The target is a bacterial PemK family protein, with this sequence: MIPLTLSRGDVVLTRFPFTDLMGSSLRPAVVVSQGQVGQDIVLVAVSSVVRGSLVPTDYSIDITHPEFALTGLRVTSVLRMHKLAAVERSVVVRRLGRLGPRLQAEVDRLLCAVLGL

The starting binder is a nanobody, numbered sequentially along its chain: QVQLVESGGGLVQAGGSLRLSCAVSGRTSEVNAAGWFRQAPGKEREFVATIIWRDGFTLYADSVKGRFTISRDTAKNMVFLQMNSLKIEDTALYYCAVKVTKGYDGLERESDYDYWGQGTQVTVSS

A model of the two together, with the target as the first chain:
């Protein structure tokens, strides 16, 4: 099997670790790291379940967004910018799609905000 | 408004095989994923396998990977679980379940499945 080629902005389905590190779940995520060398990528969690109020760095990708179809997501979903994880790229199960230019710009802005840059 | 009927359970010797079937009826256009869970006596119900209806993507629990195969027939609205190399530890009540919520979240989580069958017993003897 040829490994998946992943790049910044890819929307993927992957094992994503719980914040308590006691396990993982399969969920969508966005590749936010740059570079082709090495085994690791950095991901932002995507959730289709919205509970409570969004925090300032969350971004909701509404099903009506012009670029929604490019993502390969199937329902309105929230990018949780503060939920970052570094994983080996081999744990990615499949590519679902990718961010379009408008969504990529929002992710760039909100990642800077969450990291204080 | 989705109804599920399992069949194919029974008694089998360790190392043997069984094939479970699940007939899905009602509002079948709502089905996003269909899968199997199982419950052994005195234990919590656990995920076994699931399949995404539209594209055929499959996911298995580690304990059954390589031994069990899930499949579906979209024309007949059937879900199947082929169970090979059965172990005594596979003894359980097996439930068919359907998830209508779209997306890839919660495929392994029983609380995200909306409709359930009554279960079919699989008993593996030594």
């Amino acid at each position: 099997m040829i490994p998946l080629t992943l790049s910044r902005g890819d929307v993927v389905l992957t094992r994503f670790p719980f914040t308590d590190l006691m396990g993982s779940s399969l969920r969508p995520a966005v590749v936010v790291s740059q570079g082709q060398v090495g085994q690791d990528i950095v991901l932002v969690a995507v959730s289709s379940v919205v509970r409570g109020s969004l925090v300032p760095t969350d971004y909701s990708i509404d099903i009506t967004h012009p670029e929604f179809a490019l993502t390969g997501l199937r329902v309105t979903s929230v990018l949780r910018m503060h939920k970052l994880a570094a994983v080996e790229r081999s744990v990615v199960v499949r590519r679902l799609g990718r961010l379009g230019p408008r969504l990529q710009a929002e992710v760039d802005r909100l990642l800077c905000a969450v990291l204080g840059l | 408004q989705v109804q599920l009927v399992e069949s194919g359970g029974g008694l089998v010797q360790a190392g043997g095989s069984l094939r479970l079937s699940c007939a899905v009826s009602g509002r079948t256009s709502e089905v996003n994923a269909a899968g199997w869970f199982r419950q052994a006596p005195g234990k919590e119900r656990e995920f076994v396998a699931t399949i995404i209806w539209r594209d055929g993507f499959t996911l298995y629990a580690d304990s059954v990977k390589g031994r069990f195969t899930i499949s579906r027939d979209t024309a007949k609205n059937m879900v199947f679980l082929q169970m090979n190399s059965l172990k005594i530890e596979d003894t359980a009540l097996y439930y068919c379940a359907v998830k209508v919520t779209k997306g890839y979240d919660g495929l392994e989580r029983e609380s995200d499945y909306d409709y359930w069958g009554q279960g079919t017993q699989v008993t593996v003897s030594s």

Nothing here is measured in a lab; every structure and every outcome is a computed prediction.

We begin with glycine in place of Lys102, in the binder's CDR3 loop. Predicted binding is on par with that of the starting nanobody. The swap removes a long, positively charged side chain, but neither version settles reliably on the target, so we have no contacts to compare. The starting sequence remains the working design, the one that each new design is built on and judged against.

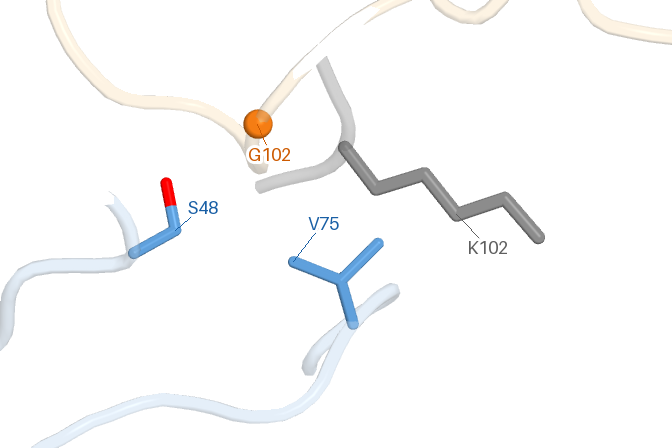
Glycine in place of Lys102 near the target's Ser48 and Val75, with the old binder laid onto the new pose, the old side chain in gray, the new one in orange and target residues in blue. The close-ups each come from a single predicted structure, whose polar contacts are dashed; a bond that most other predictions lack is treated as absent in the text.

Phenylalanine in place of Asp55, in CDR2, likely disfavors complex formation. A small acid gives way to a large, greasy ring. With no trustworthy placement before or after, we cannot say whether the lost charge or the added bulk is responsible. We keep Asp55.

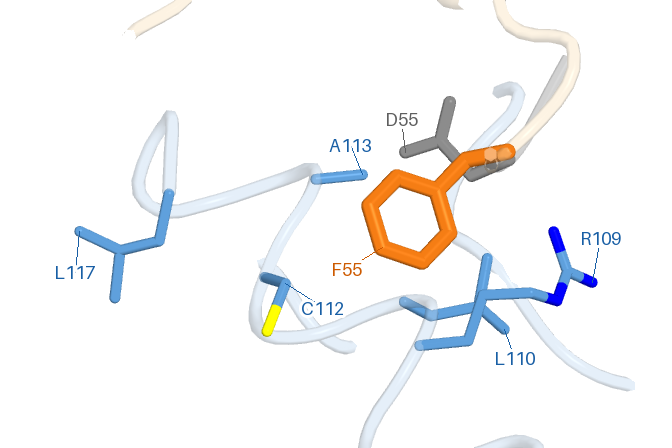
Phenylalanine in place of Asp55, with the old binder laid onto the new pose and the target's Arg109, Leu110, Cys112, Ala113 and Leu117 drawn.

Consider three swaps together: tyrosine in place of Phe57 in CDR2, and phenylalanine in place of Tyr104 and tyrosine in place of Glu108 in CDR3. The set is predicted to worsen binding. One ring gains a hydroxyl, another loses one, and an acid becomes aromatic. The binder's position is still uncertain and no single swap can be blamed, so all three are dropped.

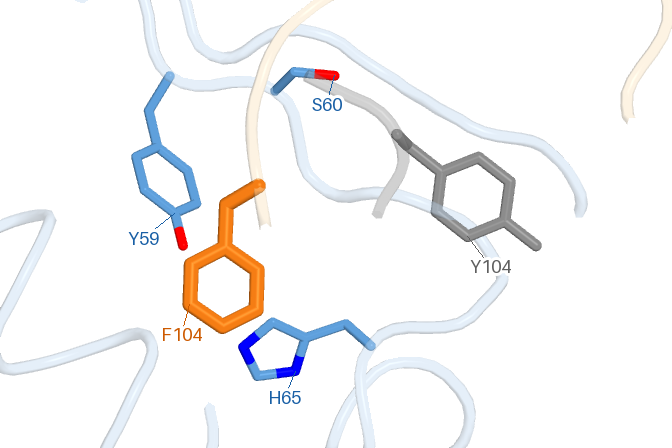
Phenylalanine in place of Tyr104, with the old binder laid onto the new pose and the target's Tyr59, Ser60 and His65 drawn.

When introduced into this binder, glutamate in place of Asp105, in CDR3, has essentially no effect on predicted binding. The charge is the same and the side chain is one carbon longer. Since neither version docks convincingly, this says little about what the position would tolerate in a formed interface. The working design stays as it is.

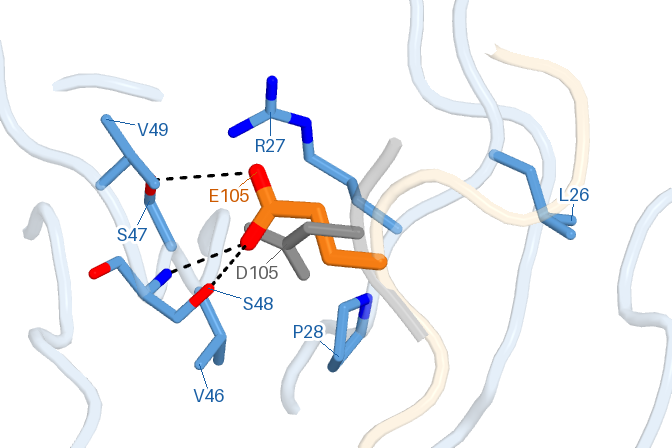
Glutamate in place of Asp105, shown with target residues Leu26 to Pro28 and Val46 to Val49.

Now take glycine in place of Asn32 in CDR1, leucine in place of Phe57 in CDR2, and valine in place of Gly103 in CDR3. Against the target, this variant is predicted to perform worse than the working design. Moving glycines around can change how loops bend, and leucine gives up a flat ring, but there are no dependable contacts to explain the result. None of these swaps is kept.

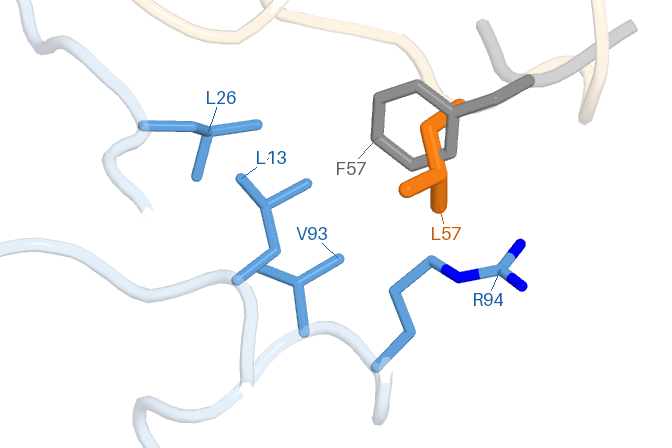
Leucine in place of Phe57, shown with the target's Leu13, Leu26, Val93 and Arg94.

With tryptophan in place of Tyr104, in CDR3, computed affinity improves greatly over the working design. For the first time, the binder takes up a well-defined position. The tryptophan lies against the target's Leu13, Pro28 and Leu96, which sit in strands, and against Leu73 and Arg74 in a loop. It also forms a hydrogen bond to the backbone of the target's Gly72.

Why might that suit this patch? Leucines and proline offer a nonpolar surface, and tryptophan's double ring can cover more of it than tyrosine's single ring. Its ring NH can also donate a hydrogen bond to a backbone carbonyl. That combination plausibly anchors the whole binder, and this becomes the working design.

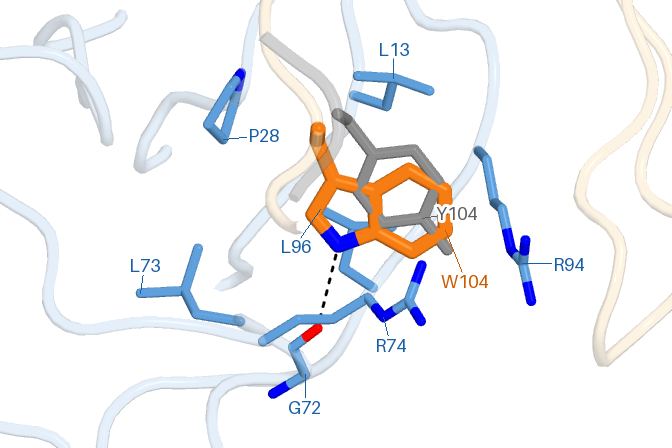
Tryptophan in place of Tyr104, surrounded by the target's Leu13, Pro28, Gly72, Leu73, Arg74, Arg94 and Leu96.

Back at position 102, we put tyrosine in place of the lysine. Predicted binding is worse than that of the working design. The lysine only grazes the target's Arg74 and Val75, and the tyrosine does no more. We might have expected a gain from removing a positive charge beside an arginine, but the contacts do not account for this decline. Lys102 stays.

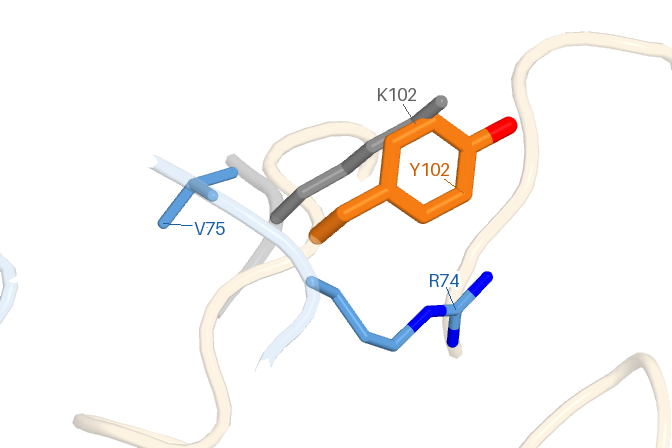
Tyrosine in place of Lys102, beside the target's Arg74 and Val75.

Aspartate in place of Gly106, in CDR3, likely leaves complex formation about where it was. The glycine just brushes the target's Leu26, while the aspartate makes a backbone-to-backbone hydrogen bond with it. That bond does not use the new side chain, and it brings no evident net gain. We stay with glycine.

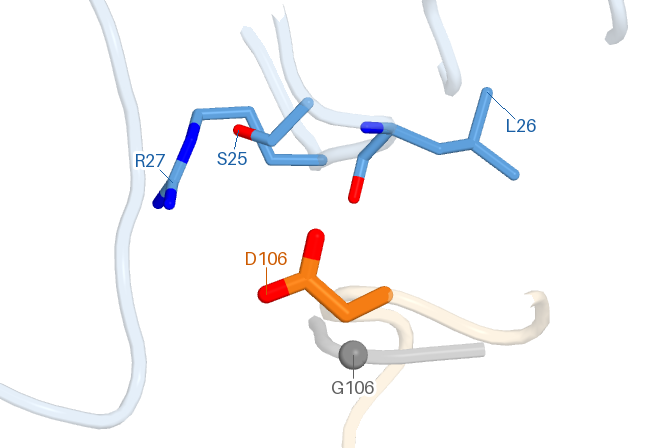
Aspartate in place of Gly106, next to the target's Ser25, Leu26 and Arg27.

Consider threonine in place of Asp105, which tends to worsen binding in the prediction. In the working design, the aspartate rests against the target's Ser47 and hydrogen-bonds both to that serine and to the backbone of Ser48. Threonine loses those bonds and makes only glancing contact with the target's strand from Ser25 to Pro28.

A carboxylate is a good acceptor for serine hydroxyls and backbone NH groups, and a short, branched, neutral side chain probably cannot stand in for it. Glutamate kept that carboxylate, although we saw it only in an undocked binder. Asp105 is retained.

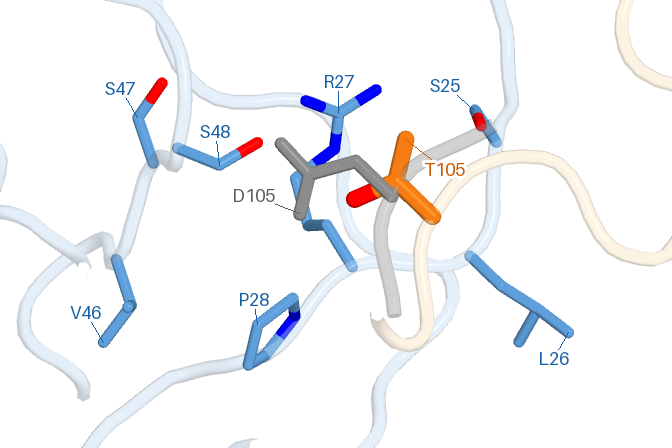
Threonine in place of Asp105, with target residues Ser25 to Pro28 and Val46 to Ser48.

When introduced into the working design, threonine in place of Asp55 severely impairs predicted binding. This CDR2 aspartate forms a salt bridge with the target's Arg94, and with threonine the binder no longer has a reliable position at all. The likely lesson is that the charge pair helps hold the complex together. The earlier phenylalanine also removed this charge and also fared worse, though no interface was defined then. We keep the aspartate.

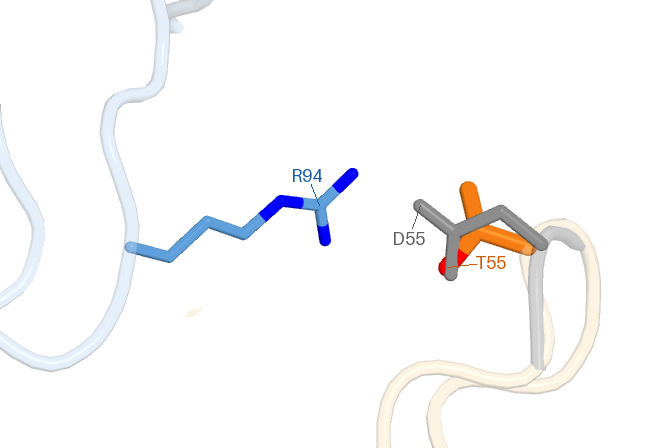
Threonine in place of Asp55 near the target's Arg94, with the variant laid onto the earlier design's pose.

Against the target, the variant with arginine in place of Leu107, in CDR3, is predicted to perform far worse than the working design. The leucine makes only marginal contact with the target's Leu13, yet with arginine the defined binding mode disappears. A positive charge may be unwelcome near a surface of leucines and arginines, but so light a contact does not explain so large a loss. The swap is discarded.

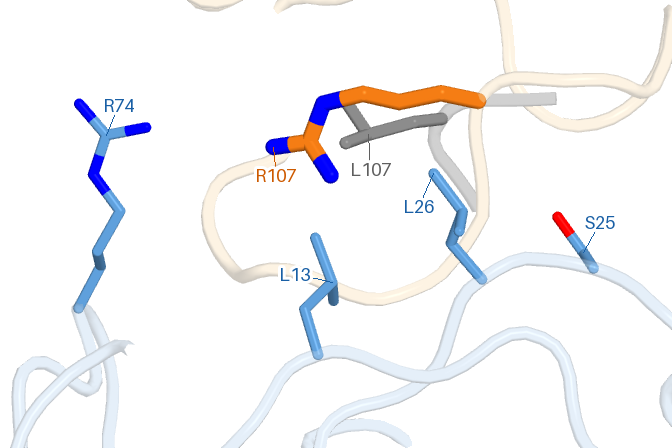
Arginine in place of Leu107, shown with the target's Leu13, Ser25, Leu26 and Arg74.

With valine in place of that same Leu107, computed affinity declines sharply relative to the working design. Again the faint touch on the target's Leu13 gives way to an uncertain placement. Valine is uncharged and nonpolar, so charge cannot be the common explanation. Perhaps leucine's particular length and shape support the CDR3 loop that presents Trp104, although the target contacts cannot show us that. Leu107 stays.

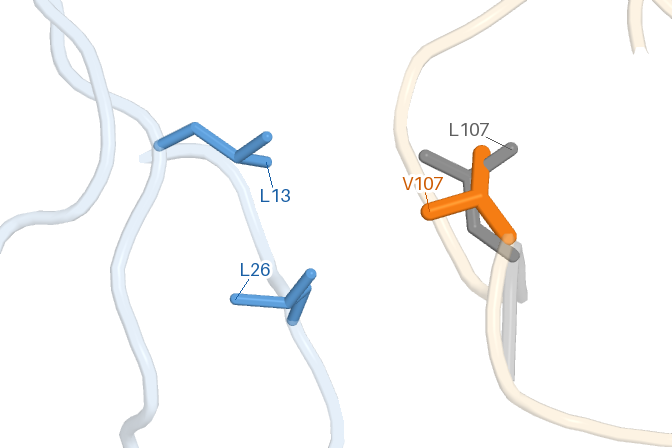
Valine in place of Leu107, shown with the target's Leu13 and Leu26.

Next we make three swaps in CDR3: asparagine in place of Lys102, tyrosine in place of Trp104, and lysine in place of Arg109. Predicted binding is far worse than that of the working design, and the binder loses its settled position. Before these swaps, Lys102 only skims the target's Arg74 and Val75, and Arg109 its Ser25, whereas Trp104 has extensive packing and the bond to Gly72. Losing the tryptophan is the natural suspect, given what it did on its own, but this design does not separate the three. All are dropped.

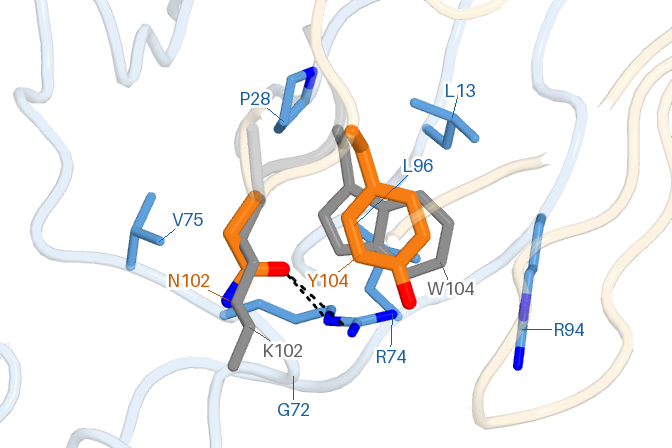
Tyrosine in place of Trp104 and asparagine in place of Lys102, with target residues including Leu13, Pro28, Gly72, Arg74, Val75 and Leu96.

Tyrosine in place of Arg54, in CDR2, likely favors complex formation. The binder's arginine has no consistent contact with the target, while the tyrosine settles against the target's Arg74. An aromatic face is a good partner for arginine's flat, charged end, and the swap also removes a positive charge near an arginine-rich surface. Either effect could contribute. We carry Tyr54 forward with Trp104 as the new working design.

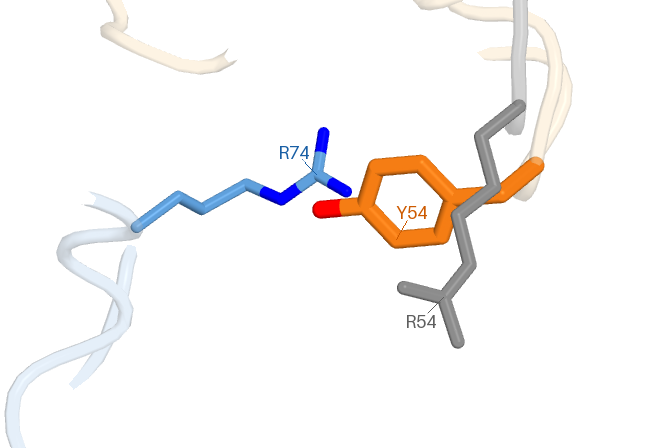
Tyrosine in place of Arg54, beside the target's Arg74.

Consider isoleucine in place of Glu108, in CDR3, which is expected to worsen binding. The glutamate forms a salt bridge with the target's Arg15, and the isoleucine trades that for packing against its Ser24 and Leu26. Elsewhere in the binder, Gly106 gains a backbone hydrogen bond with the target's Leu26, and Lys102 stops packing against its Arg74. The new contacts apparently do not make up for the lost ones, perhaps because Arg15 is left without its acidic partner. The working design is unchanged.

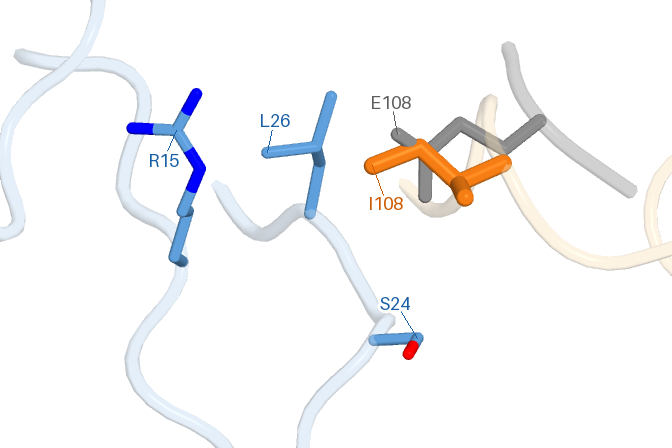
Isoleucine in place of Glu108, shown with the target's Arg15, Ser24 and Leu26.

Now we put tryptophan in place of Phe57 and phenylalanine in place of Leu59, both in CDR2, along with aspartate in place of Glu108. When introduced together, these swaps improve predicted binding to the target. Trp57 keeps the old ring's packing against the target's Val93 and Arg94 and also reaches Leu13. Phe59 keeps the contact with the target's Leu26 and adds Val93. Larger rings plausibly cover this nonpolar strand surface more fully.

The shorter Asp108 gives up the salt bridge to Arg15, lying instead against the target's Ser25 and Leu26 and hydrogen-bonding to the Leu26 backbone. This time, though, Arg15 finds another partner, Asp62 in the binder's framework. The binder's Gly106 also gains its backbone bond to Leu26, and its Arg109 packs against the target's Ser25. We cannot divide the credit among the three swaps, and all are carried forward.

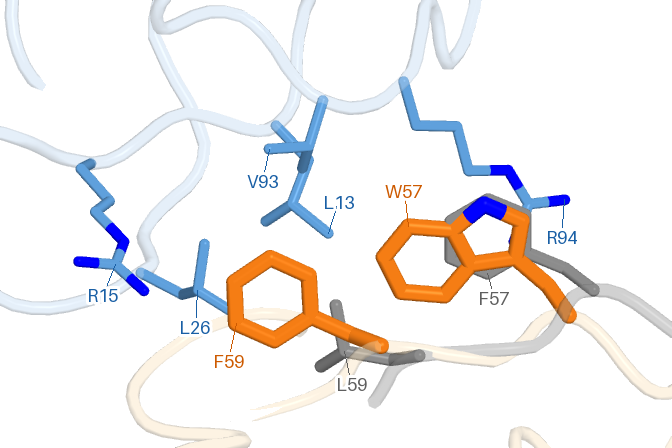
Tryptophan in place of Phe57 and phenylalanine in place of Leu59, with the target's Leu13, Arg15, Leu26, Val93 and Arg94.

That gives us the best design overall, carrying Tyr54, Trp57, Phe59, Trp104 and Asp108. It has a confidently modelled interface and far better predicted binding than the starting nanobody.

Its sequence is: QVQLVESGGGLVQAGGSLRLSCAVSGRTSEVNAAGWFRQAPGKEREFVATIIWYDGWTFYADSVKGRFTISRDTAKNMVFLQMNSLKIEDTALYYCAVKVTKGWDGLDRESDYDYWGQGTQVTVSS

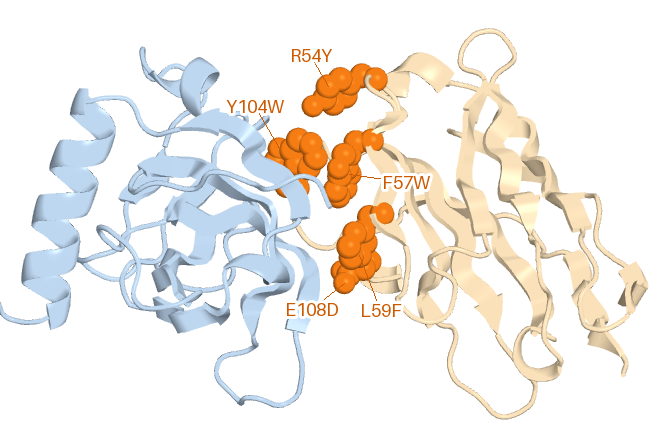
The whole final complex, with the target in pale blue, the binder in pale orange and the side chains that differ from the start as orange spheres.

So what does this target want from a binder? Above all, the predictions favor tryptophan at binder position 104, covering the target's Leu13, Pro28, Leu73 and Leu96 and bonding to the Gly72 backbone. They favor tyrosine at 54 against the target's Arg74, which in the final model also hydrogen-bonds with the binder's Asn32. Large aromatics at 57 and 59 cover the target's Leu13, Leu26 and Val93, though their support comes only as a package with Asp108.

Around that core, the predictions favor acids: the binder's Asp55 for the target's Arg94, Asp105 for its Ser47 and Ser48, and a partner for its Arg15, supplied by Glu108 or Asp62. They argue against shrinking Trp104, replacing the acids at 55, 105 or 108 with neutral side chains, and putting tyrosine at 102. They also favor keeping Leu107, which makes little contact with the target yet tolerates neither arginine nor valine.